A valine on a surface loop sat in the middle of the binding site on this target, a calcium-binding protein from Microcystis. Just before it came a short helical turn of threonine, alanine and glutamine, and nearby lay a patch of leucines.

Target sequence: MGGTGNDTLLGGTGNDILTGGAGADHFAYDNTNQGVDTITDFSTAQVDLIQVSASGTGFAGSGLVAGLLPGTAFFSSATAGPGSGDANTRFIYNTTSGNLWFDRDGTGATASVQLATLTNLPAAFDHSYILIV

Starting nanobody (VHH): QVQLVETGGGLVQPGGSLKLSCAASGSTSSILAMGWYRQAPGKQRELVATMNTKGSTYSEDSVKGRFTISRDNAKNTVYLQMNSLKPEDTAVYYCNAKALTYSFEEYWGQGTQVTVSS

In silico complex, binder last:
């Protein structure tokens, strides 16, 4: 749980409810095995970020490169779900549900893993708010 | 690097208005959002309002309806229109820019004083 200021939030294992509060907050994922977090106040206006560790279990070897996620690795739509996008897709966002998945191989055989639900449905959410570390 | 220059502060009576301006220069293509923070004497710096490059805004509850953030798309400039000013709005107002390249970066202006006093 964050307060004011810029926070880094780790949900840990299990399905957590995360509130970043005011400031530019980083919702951090060290691996794909941390359950599905509910993020209640993700704000693109405040430059909140989804932060993903490229070397973490589940993320490693997927072609993630440190820095801002390229637009080619991100797919979103009102009907998006597991398997959406193409072979270059690594993150999938459903603009209606707020669900966010990671897919290590795009349209390959490996199933996508849900990381979070952004329940406030931030209107401007896209690859610009995903930081690979 | 990003440089931020604030203008528009000053002394105003309660109920009055001011418009703050912040122009960004330097490596501005990496900026995702610009906004305003304020710090009153003896208080922590607090977010007032911010706007991302796609036009989404956030404002603190204490200023909603009175302060409006806007931007000039062509000039990398954000404005804060402050109406119905109260003595509790007295503070140094700082422009802030948030940018993302390899890492998250935050830039601050030097601040402009706003004083609301009879």
């Amino acid at each position: 749980m964050g307060g004011t200021g810029n926070d880094t939030l780790l949900g840990g294992t299990g399905n957590d409810i995360l509130t970043g509060g005011a400031g530019a907050d980083h919702f951090a994922y060290d691996n794909t095995n941390q359950g599905v977090d509910t993020i209640t106040d993700f704000s693109t206006a405040q430059v909140d970020l989804i932060q993903v560790s490229a070397s973490g279990t589940g993320f490693a070897g997927s072609g993630l490169v440190a820095g801002l996620l390229p637009g080619t690795a991100f797919f979103s739509s009102a009907t998006a779900g597991p398997g959406s996008g193409d072979a270059n897709t690594r993150f999938i966002y459903n603009t209606t549900s707020g669900n966010l998945w990671f897919d290590r191989d795009g349209t390959g055989a490996t199933a996508s893993v849900q990381l979070a639900t952004l329940t406030n449905l931030p209107a401007a959410f896209d690859h610009s708010y995903i930081l690979i570390v | 690097q990003v440089q931020l220059v604030e203008t528009g502060g000053g002394l105003v009576q309660p109920g009055g208005s001011l418009k703050l301006s912040c122009a960004a220069s330097g490596s501005t293509s990496s900026i995702l959002a610009m906004g305003w923070y304020r710090q009153a004497p003896g208080k922590q710096r607090e977010l007032v309002a911010t706007m991302n490059t796609k036009g989404s805004t956030y404002s603190e509850d204490s200023v909603k309806g009175r302060f409006t953030i806007s931007r000039d798309n062509a000039k990398n400039t954000v404005y804060l229109q402050m109406n119905s000013l109260k003595p509790e709005d007295t503070a140094v107002y700082y422009c802030n820019a948030k940018a993302l390249t390899y890492s998250f970066e935050e830039y601050w202006g030097q601040g402009t004083q706003v004083t609301v006093s009879s």

All structures and outcomes here were computed from models of the interface, and none was measured. Numbering runs sequentially along each chain, without an antibody scheme. Every change was made in the nanobody, and each candidate was compared with the working design, the best one up to that point.

### Candidate 1: T50I

T50, in CDR2, rested against target A45 and Q46 and hydrogen-bonded to the A45 backbone. With isoleucine there, the prediction was about level, and the change was not kept.

I50 still touched Q46 but lost its hold on A45. Binder N52 and K54 also lost contacts, while K54 gained a hydrogen bond to target S128 and binder S56 met A45. These gains may have offset the losses.

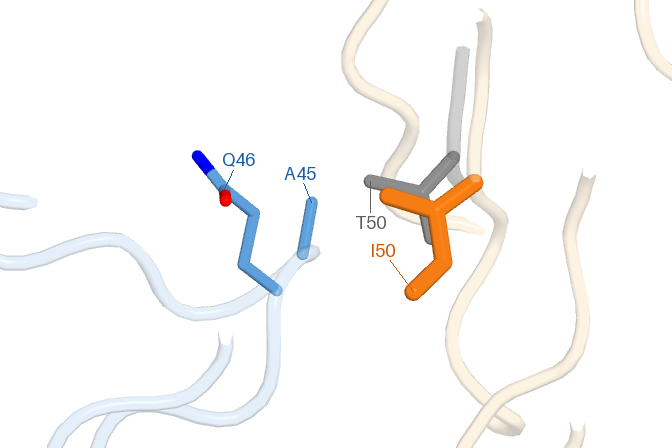
T50I beside target A45 and Q46, with the old side chain in gray, the new one in orange and target residues in blue. Here and below, any dashes link polar atoms that lie close in one sampled model; some don't hold up in repeat predictions, and the text doesn't count them.

### Candidate 2: L32I

L32, in CDR1, leaned on the central valine, target V47. Swapping it for its isomer gave a far poorer predicted binder.

No reliable binding pose emerged. Isoleucine branches closer to the backbone than leucine and may have disturbed the loop, but there were no contacts to confirm that.

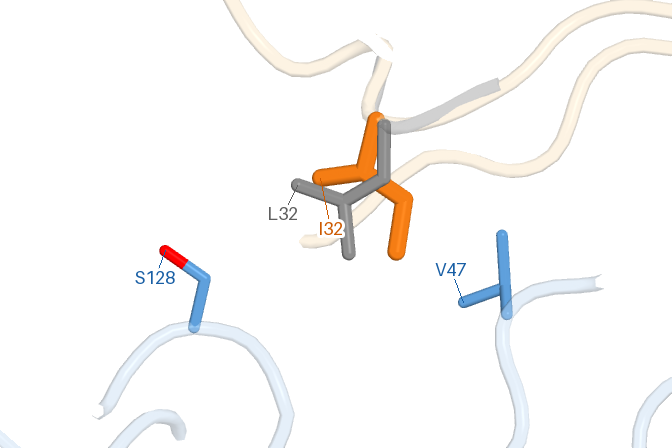
L32I laid onto the earlier design's pose, near target V47 and S128.

### Candidate 3: K54F

K54, in CDR2, formed a salt bridge with target D126, touched A124 and hydrogen-bonded to its backbone. The phenylalanine version came out far behind in the prediction.

It could not be placed on the target with confidence. A phenyl ring has neither a charge nor a hydrogen-bond donor, so it probably suited this partly polar spot badly.

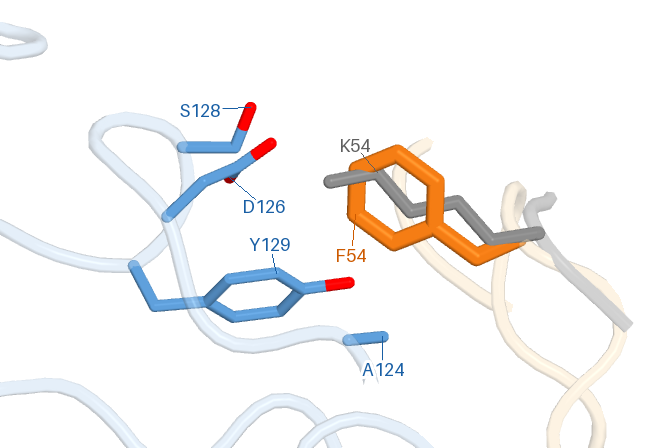
K54F overlaid on the earlier pose, with target A124, D126, S128 and Y129.

### Candidate 4: L32F, A33P, F104Y

In CDR1, L32 contacted target V47, while A33 only grazed A45 and V47. F104, in CDR3, lay across target A24, H26, V47 and L49. Changing all three produced a poorer predicted binder.

Its pose was uncertain. Proline may have constrained CDR1, or the tyrosine hydroxyl may have been awkward on a largely nonpolar surface, but the effects could not be separated.

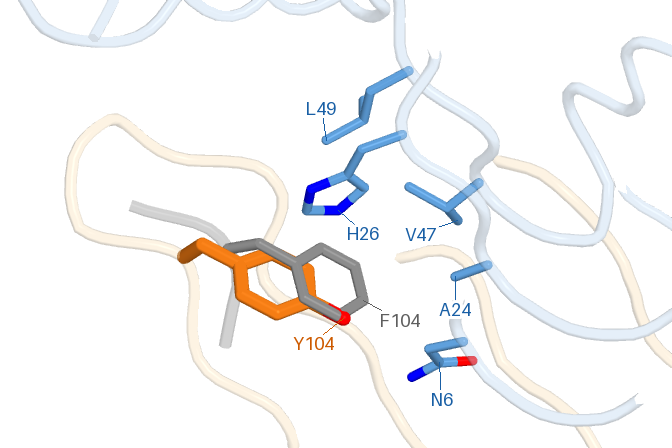
F104Y superimposed on the earlier pose, among target N6, A24, H26, V47 and L49.

### Candidate 5: A33L, T101L, F104W

Three side chains grew: A33 at the fringe of the interface, F104 over target V47 and its neighbours, and CDR3's T101, which shared a backbone hydrogen bond with target L68. The prediction put this candidate far behind.

No dependable complex was found. The combined bulk may have kept the surfaces from meeting closely.

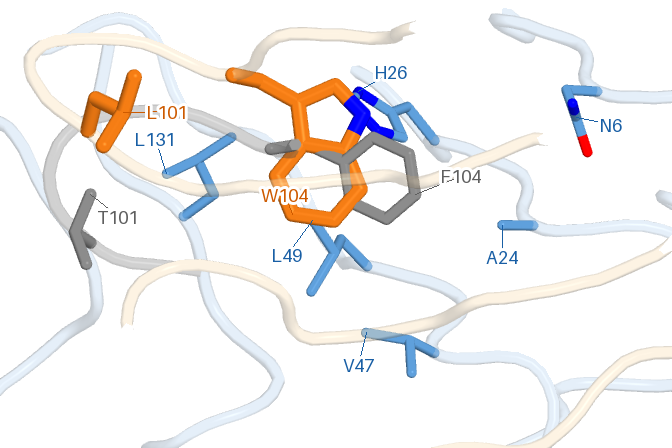
F104W and T101L, with target N6, A24, H26, V47, L49 and L131.

### Candidate 6: K54Y

Tyrosine replaced the lysine that reached target A124 and D126. The result was a much poorer predicted binder.

As with phenylalanine, the pose was unresolved. Adding a hydroxyl did not rescue the ring, which suggested that lysine's charge or its slim, flexible shape mattered here.

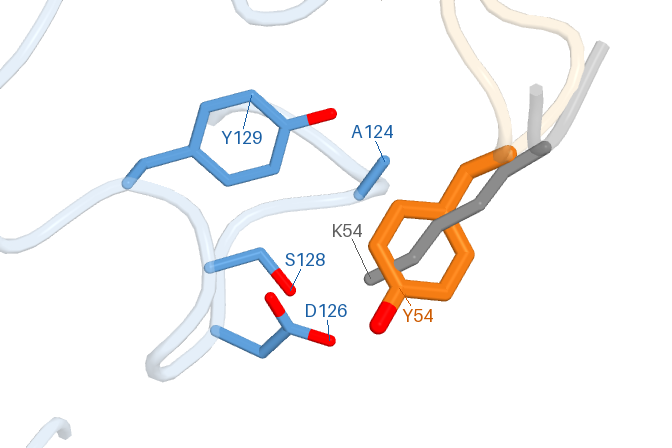
K54Y laid onto the earlier pose, beside target A124, D126, S128 and Y129.

### Candidate 7: M51Y, N52Y, Y58H, L100N

Along the target's helical turn, CDR2's M51 skimmed A45, N52 hydrogen-bonded to T44 and touched A45, and Y58 rested on Q46. L100, in CDR3, sat against target L49, L68 and L131. Together, the four changes fell far behind in the prediction.

The nanobody had no convincing placement. The new tyrosines might have crowded the turn, and asparagine might have been too polar for the leucine patch.

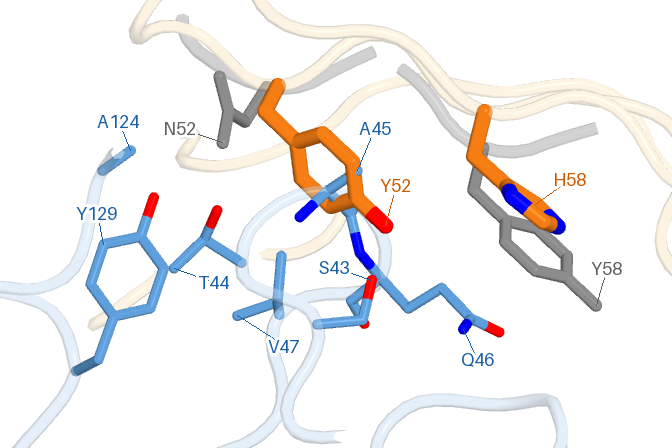
N52Y and Y58H overlaid on the earlier pose, with target S43 through V47, A124 and Y129.

### Candidate 8: N52S, Y58W, K98R, L100T

N52 and Y58 faced the target's turn and L100 its leucines, while CDR3's K98 touched target A24 and V47. This combination was also a far poorer predicted binder, leaving the starting sequence as the working design.

Without a trustworthy pose, the cause stayed open. Keeping position 52 polar, 58 aromatic and 98 positive was not enough in this combination.

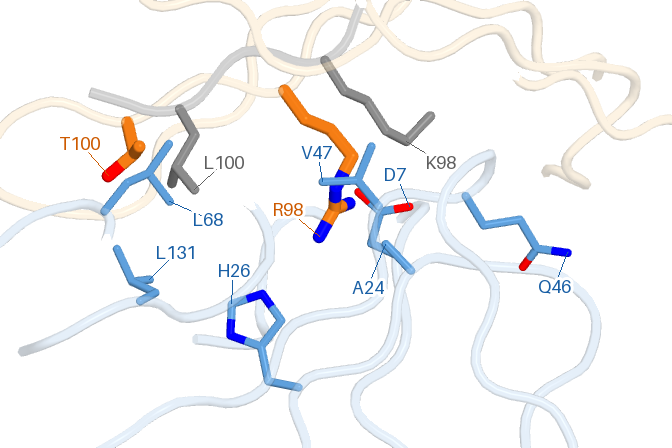
K98R and L100T, with target D7, A24, H26, Q46, V47, L68 and L131.

### Candidate 9: N52D

N52 hydrogen-bonded to both the side chain and backbone of target T44 and lay against T44 and A45. Aspartate came out ahead in the prediction and entered the working design.

D52 kept the packing and the side-chain hydrogen bond. The bond to the T44 backbone disappeared, as did the one from binder K54 to target A124, so the contacts did not explain the gain. Possibly the carboxylate, similar in shape to the amide, was a better acceptor for the threonine hydroxyl.

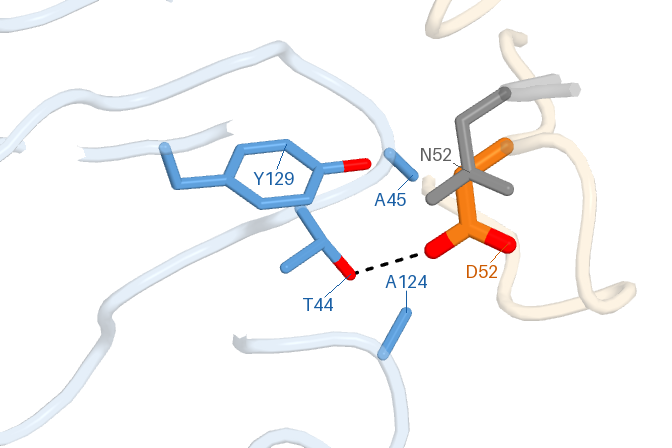
N52D, with target T44, A45, A124 and Y129.

### Candidate 10: L32P, S103W, F104I

In the working design, L32 touched target V47 and S128, F104 covered A24, V47 and L49, and CDR3's S103 had no consistent partner. The three changes made a better predicted binder, and all were carried forward.

The nanobody shifted on the target. W103 reached target A66, G67 and L131, I104 settled on L49 and L68, and P32 merely brushed Y129. Binder K54, Y58 and L100 picked up target A123, A22 and V47 respectively, while K98 left A24 and T101 lost its backbone bond to L68. Fuller coverage of the leucine patch was a plausible reason, though no single change could take the credit.

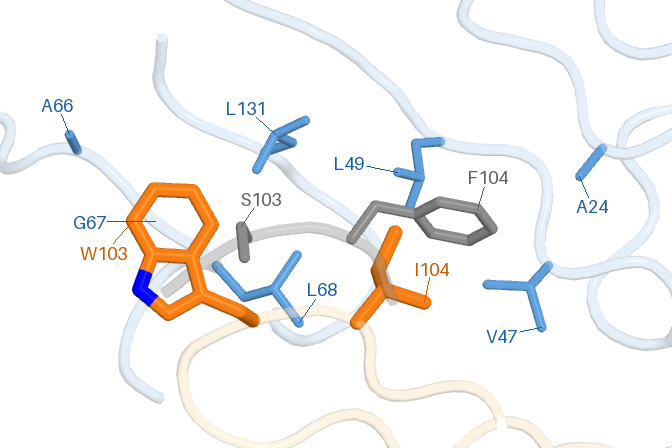
F104I and S103W, with target A24, V47, L49, A66, G67, L68 and L131.

### Candidate 11: T57S, T101A, W103S

T57, in CDR2, and T101 made only glancing contact with target A45 and L68 respectively, whereas W103 lay on A66, G67 and L131. Trimming all three sent the candidate far behind in the prediction.

S103 just grazed target L68. Binder L100 lost target V47 and Y129, although I104 gained V47. Removing the large nonpolar surface at position 103 seemed the likeliest cost.

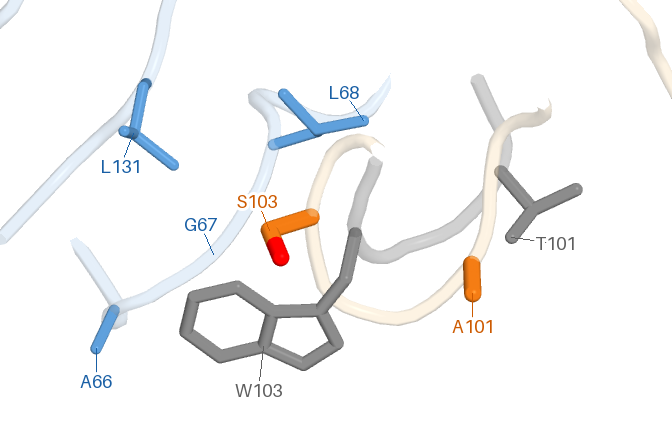
W103S and T101A, with target A66, G67, L68 and L131.

### Candidate 12: T57S, L100A, T101A, W103M

The same two peripheral threonines were changed, with methionine now replacing the tryptophan over target A66, G67 and L131. Alanine replaced L100, which touched target V47, L68, S128 and Y129. This set came out ahead in the prediction and became the working design.

M103 held on to target L131, while A100 made little contact. The unchanged binder Y102 gained packing against target A66 and G67, and I104 added V47. Binder L47, in the framework, lost target Q46, and D52 lost A45.

The threonine changes were evidently tolerable in this setting. Methionine may have preserved a nonpolar contact that serine could not, while smaller neighbours perhaps gave Y102 room. Since this candidate differed from the previous one at both 100 and 103, neither position was isolated.

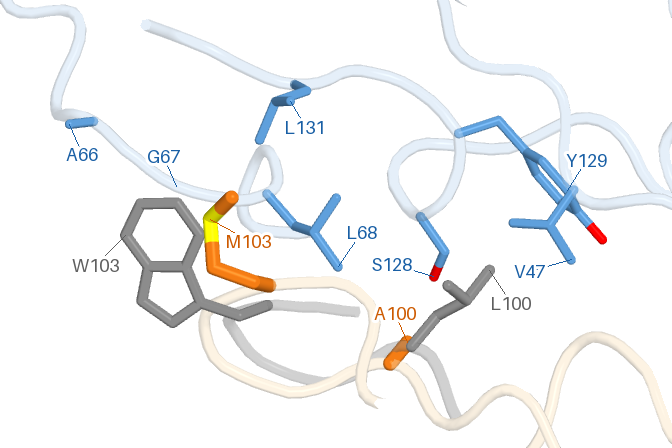
L100A and W103M, with target V47, A66, G67, L68, S128, Y129 and L131.

### Candidate 13: D52G, K54R, Y58L, Y102I

In CDR2, D52 hydrogen-bonded to target T44, K54 lay along A123 and A124, and Y58 met A22 and Q46. In CDR3, Y102 covered target A66 and G67 and hydrogen-bonded to the backbones of A66 and L68. Replacing all four yielded a much poorer predicted binder.

No pose was reliable. Losing the carboxylate and both aromatic rings probably weakened several anchors at once.

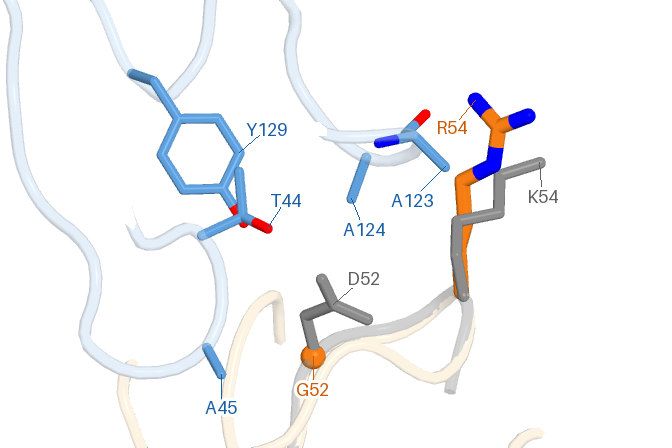
K54R and D52G laid onto the earlier pose, with target T44, A45, A123, A124 and Y129.

### Candidate 14: A33T, D52R, A100L, Y102G

A33 and A100 scarcely reached the target, while D52 engaged target T44 and A124, and Y102 held the loop from A66 to L68. In the prediction, this candidate finished far behind.

Its placement was again uncertain. Arginine reversed the charge and added length at 52, and glycine removed the ring at 102. Either could have been damaging, and restoring leucine at 100 did not compensate.

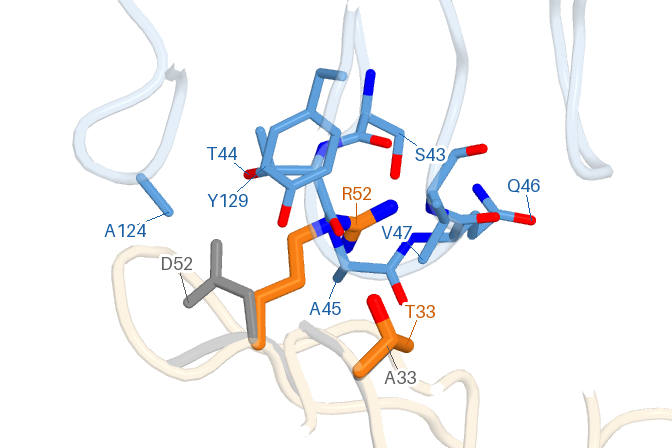
D52R and A33T superimposed on the earlier pose, with target S43 through V47, A124 and Y129.

### Candidate 15: P32I, K54E, S56H, Y102R

P32 lightly brushed target T44, V47 and Y129, and CDR2's S56 skimmed A45. K54 rested on target A123 and A124, and Y102 on the A66 loop. The changes gave a far poorer predicted binder and were dropped.

The pose moved, and I32 touched target V47, but E54, H56 and R102 made only marginal contact. The hydrogen bonds from position 102 vanished, and binder D52 lost target A124. Losing the tyrosine probably hurt, and glutamate may have been repelled by target D126.

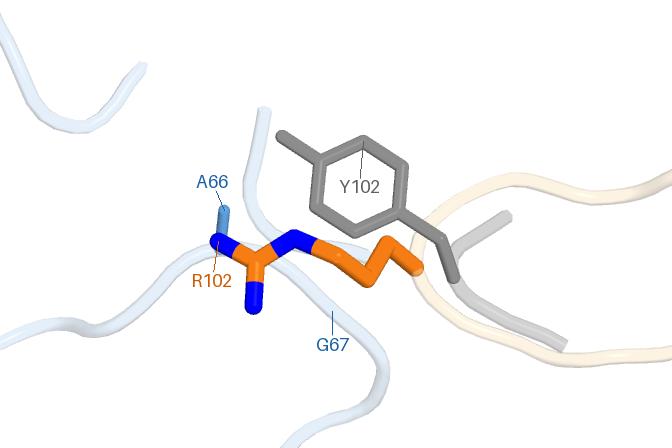
Y102R near target A66 and G67, with the old binder laid onto the new pose.

### The resulting design

Candidate 12 was the best overall, a far better predicted binder than the start, with a confidently modelled interface. It carried L32P, N52D, T57S, L100A, T101A, S103M and F104I.

Final sequence: QVQLVETGGGLVQPGGSLKLSCAASGSTSSIPAMGWYRQAPGKQRELVATMDTKGSSYSEDSVKGRFTISRDNAKNTVYLQMNSLKPEDTAVYYCNAKAAAYMIEEYWGQGTQVTVSS

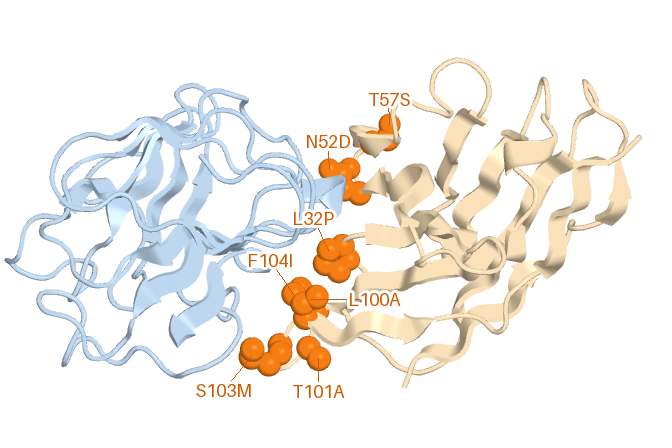
The whole final complex, with the target in pale blue, the binder in pale orange and side chains that differ from the start as orange spheres.

Around the target's helical turn, the predictions favored aspartate at binder position 52, hydrogen-bonded to T44. Binder T50 sat on target A45 and Q46, although isoleucine did about as well. Binder Y58 covered target A22 and Q46, and a flexible lysine at 54 lay beside A123 and A124.

On the nonpolar patch, they favored a CDR3 with hydrophobic side chains at 103 and 104: methionine on target L131 and isoleucine on V47, L49 and L68. Binder K98 also touched V47, Y102 held the target's A66 loop through packing and hydrogen bonds, and alanine sufficed at 100 and 101.

The clearest things to avoid, each tested alone in the starting design, were phenylalanine or tyrosine at 54 and isoleucine at 32. The predictions also disfavored bulky residues at 52, larger ones at 33, serine in place of tryptophan at 103, and loss of Y58 or Y102, though that evidence came only from combined changes.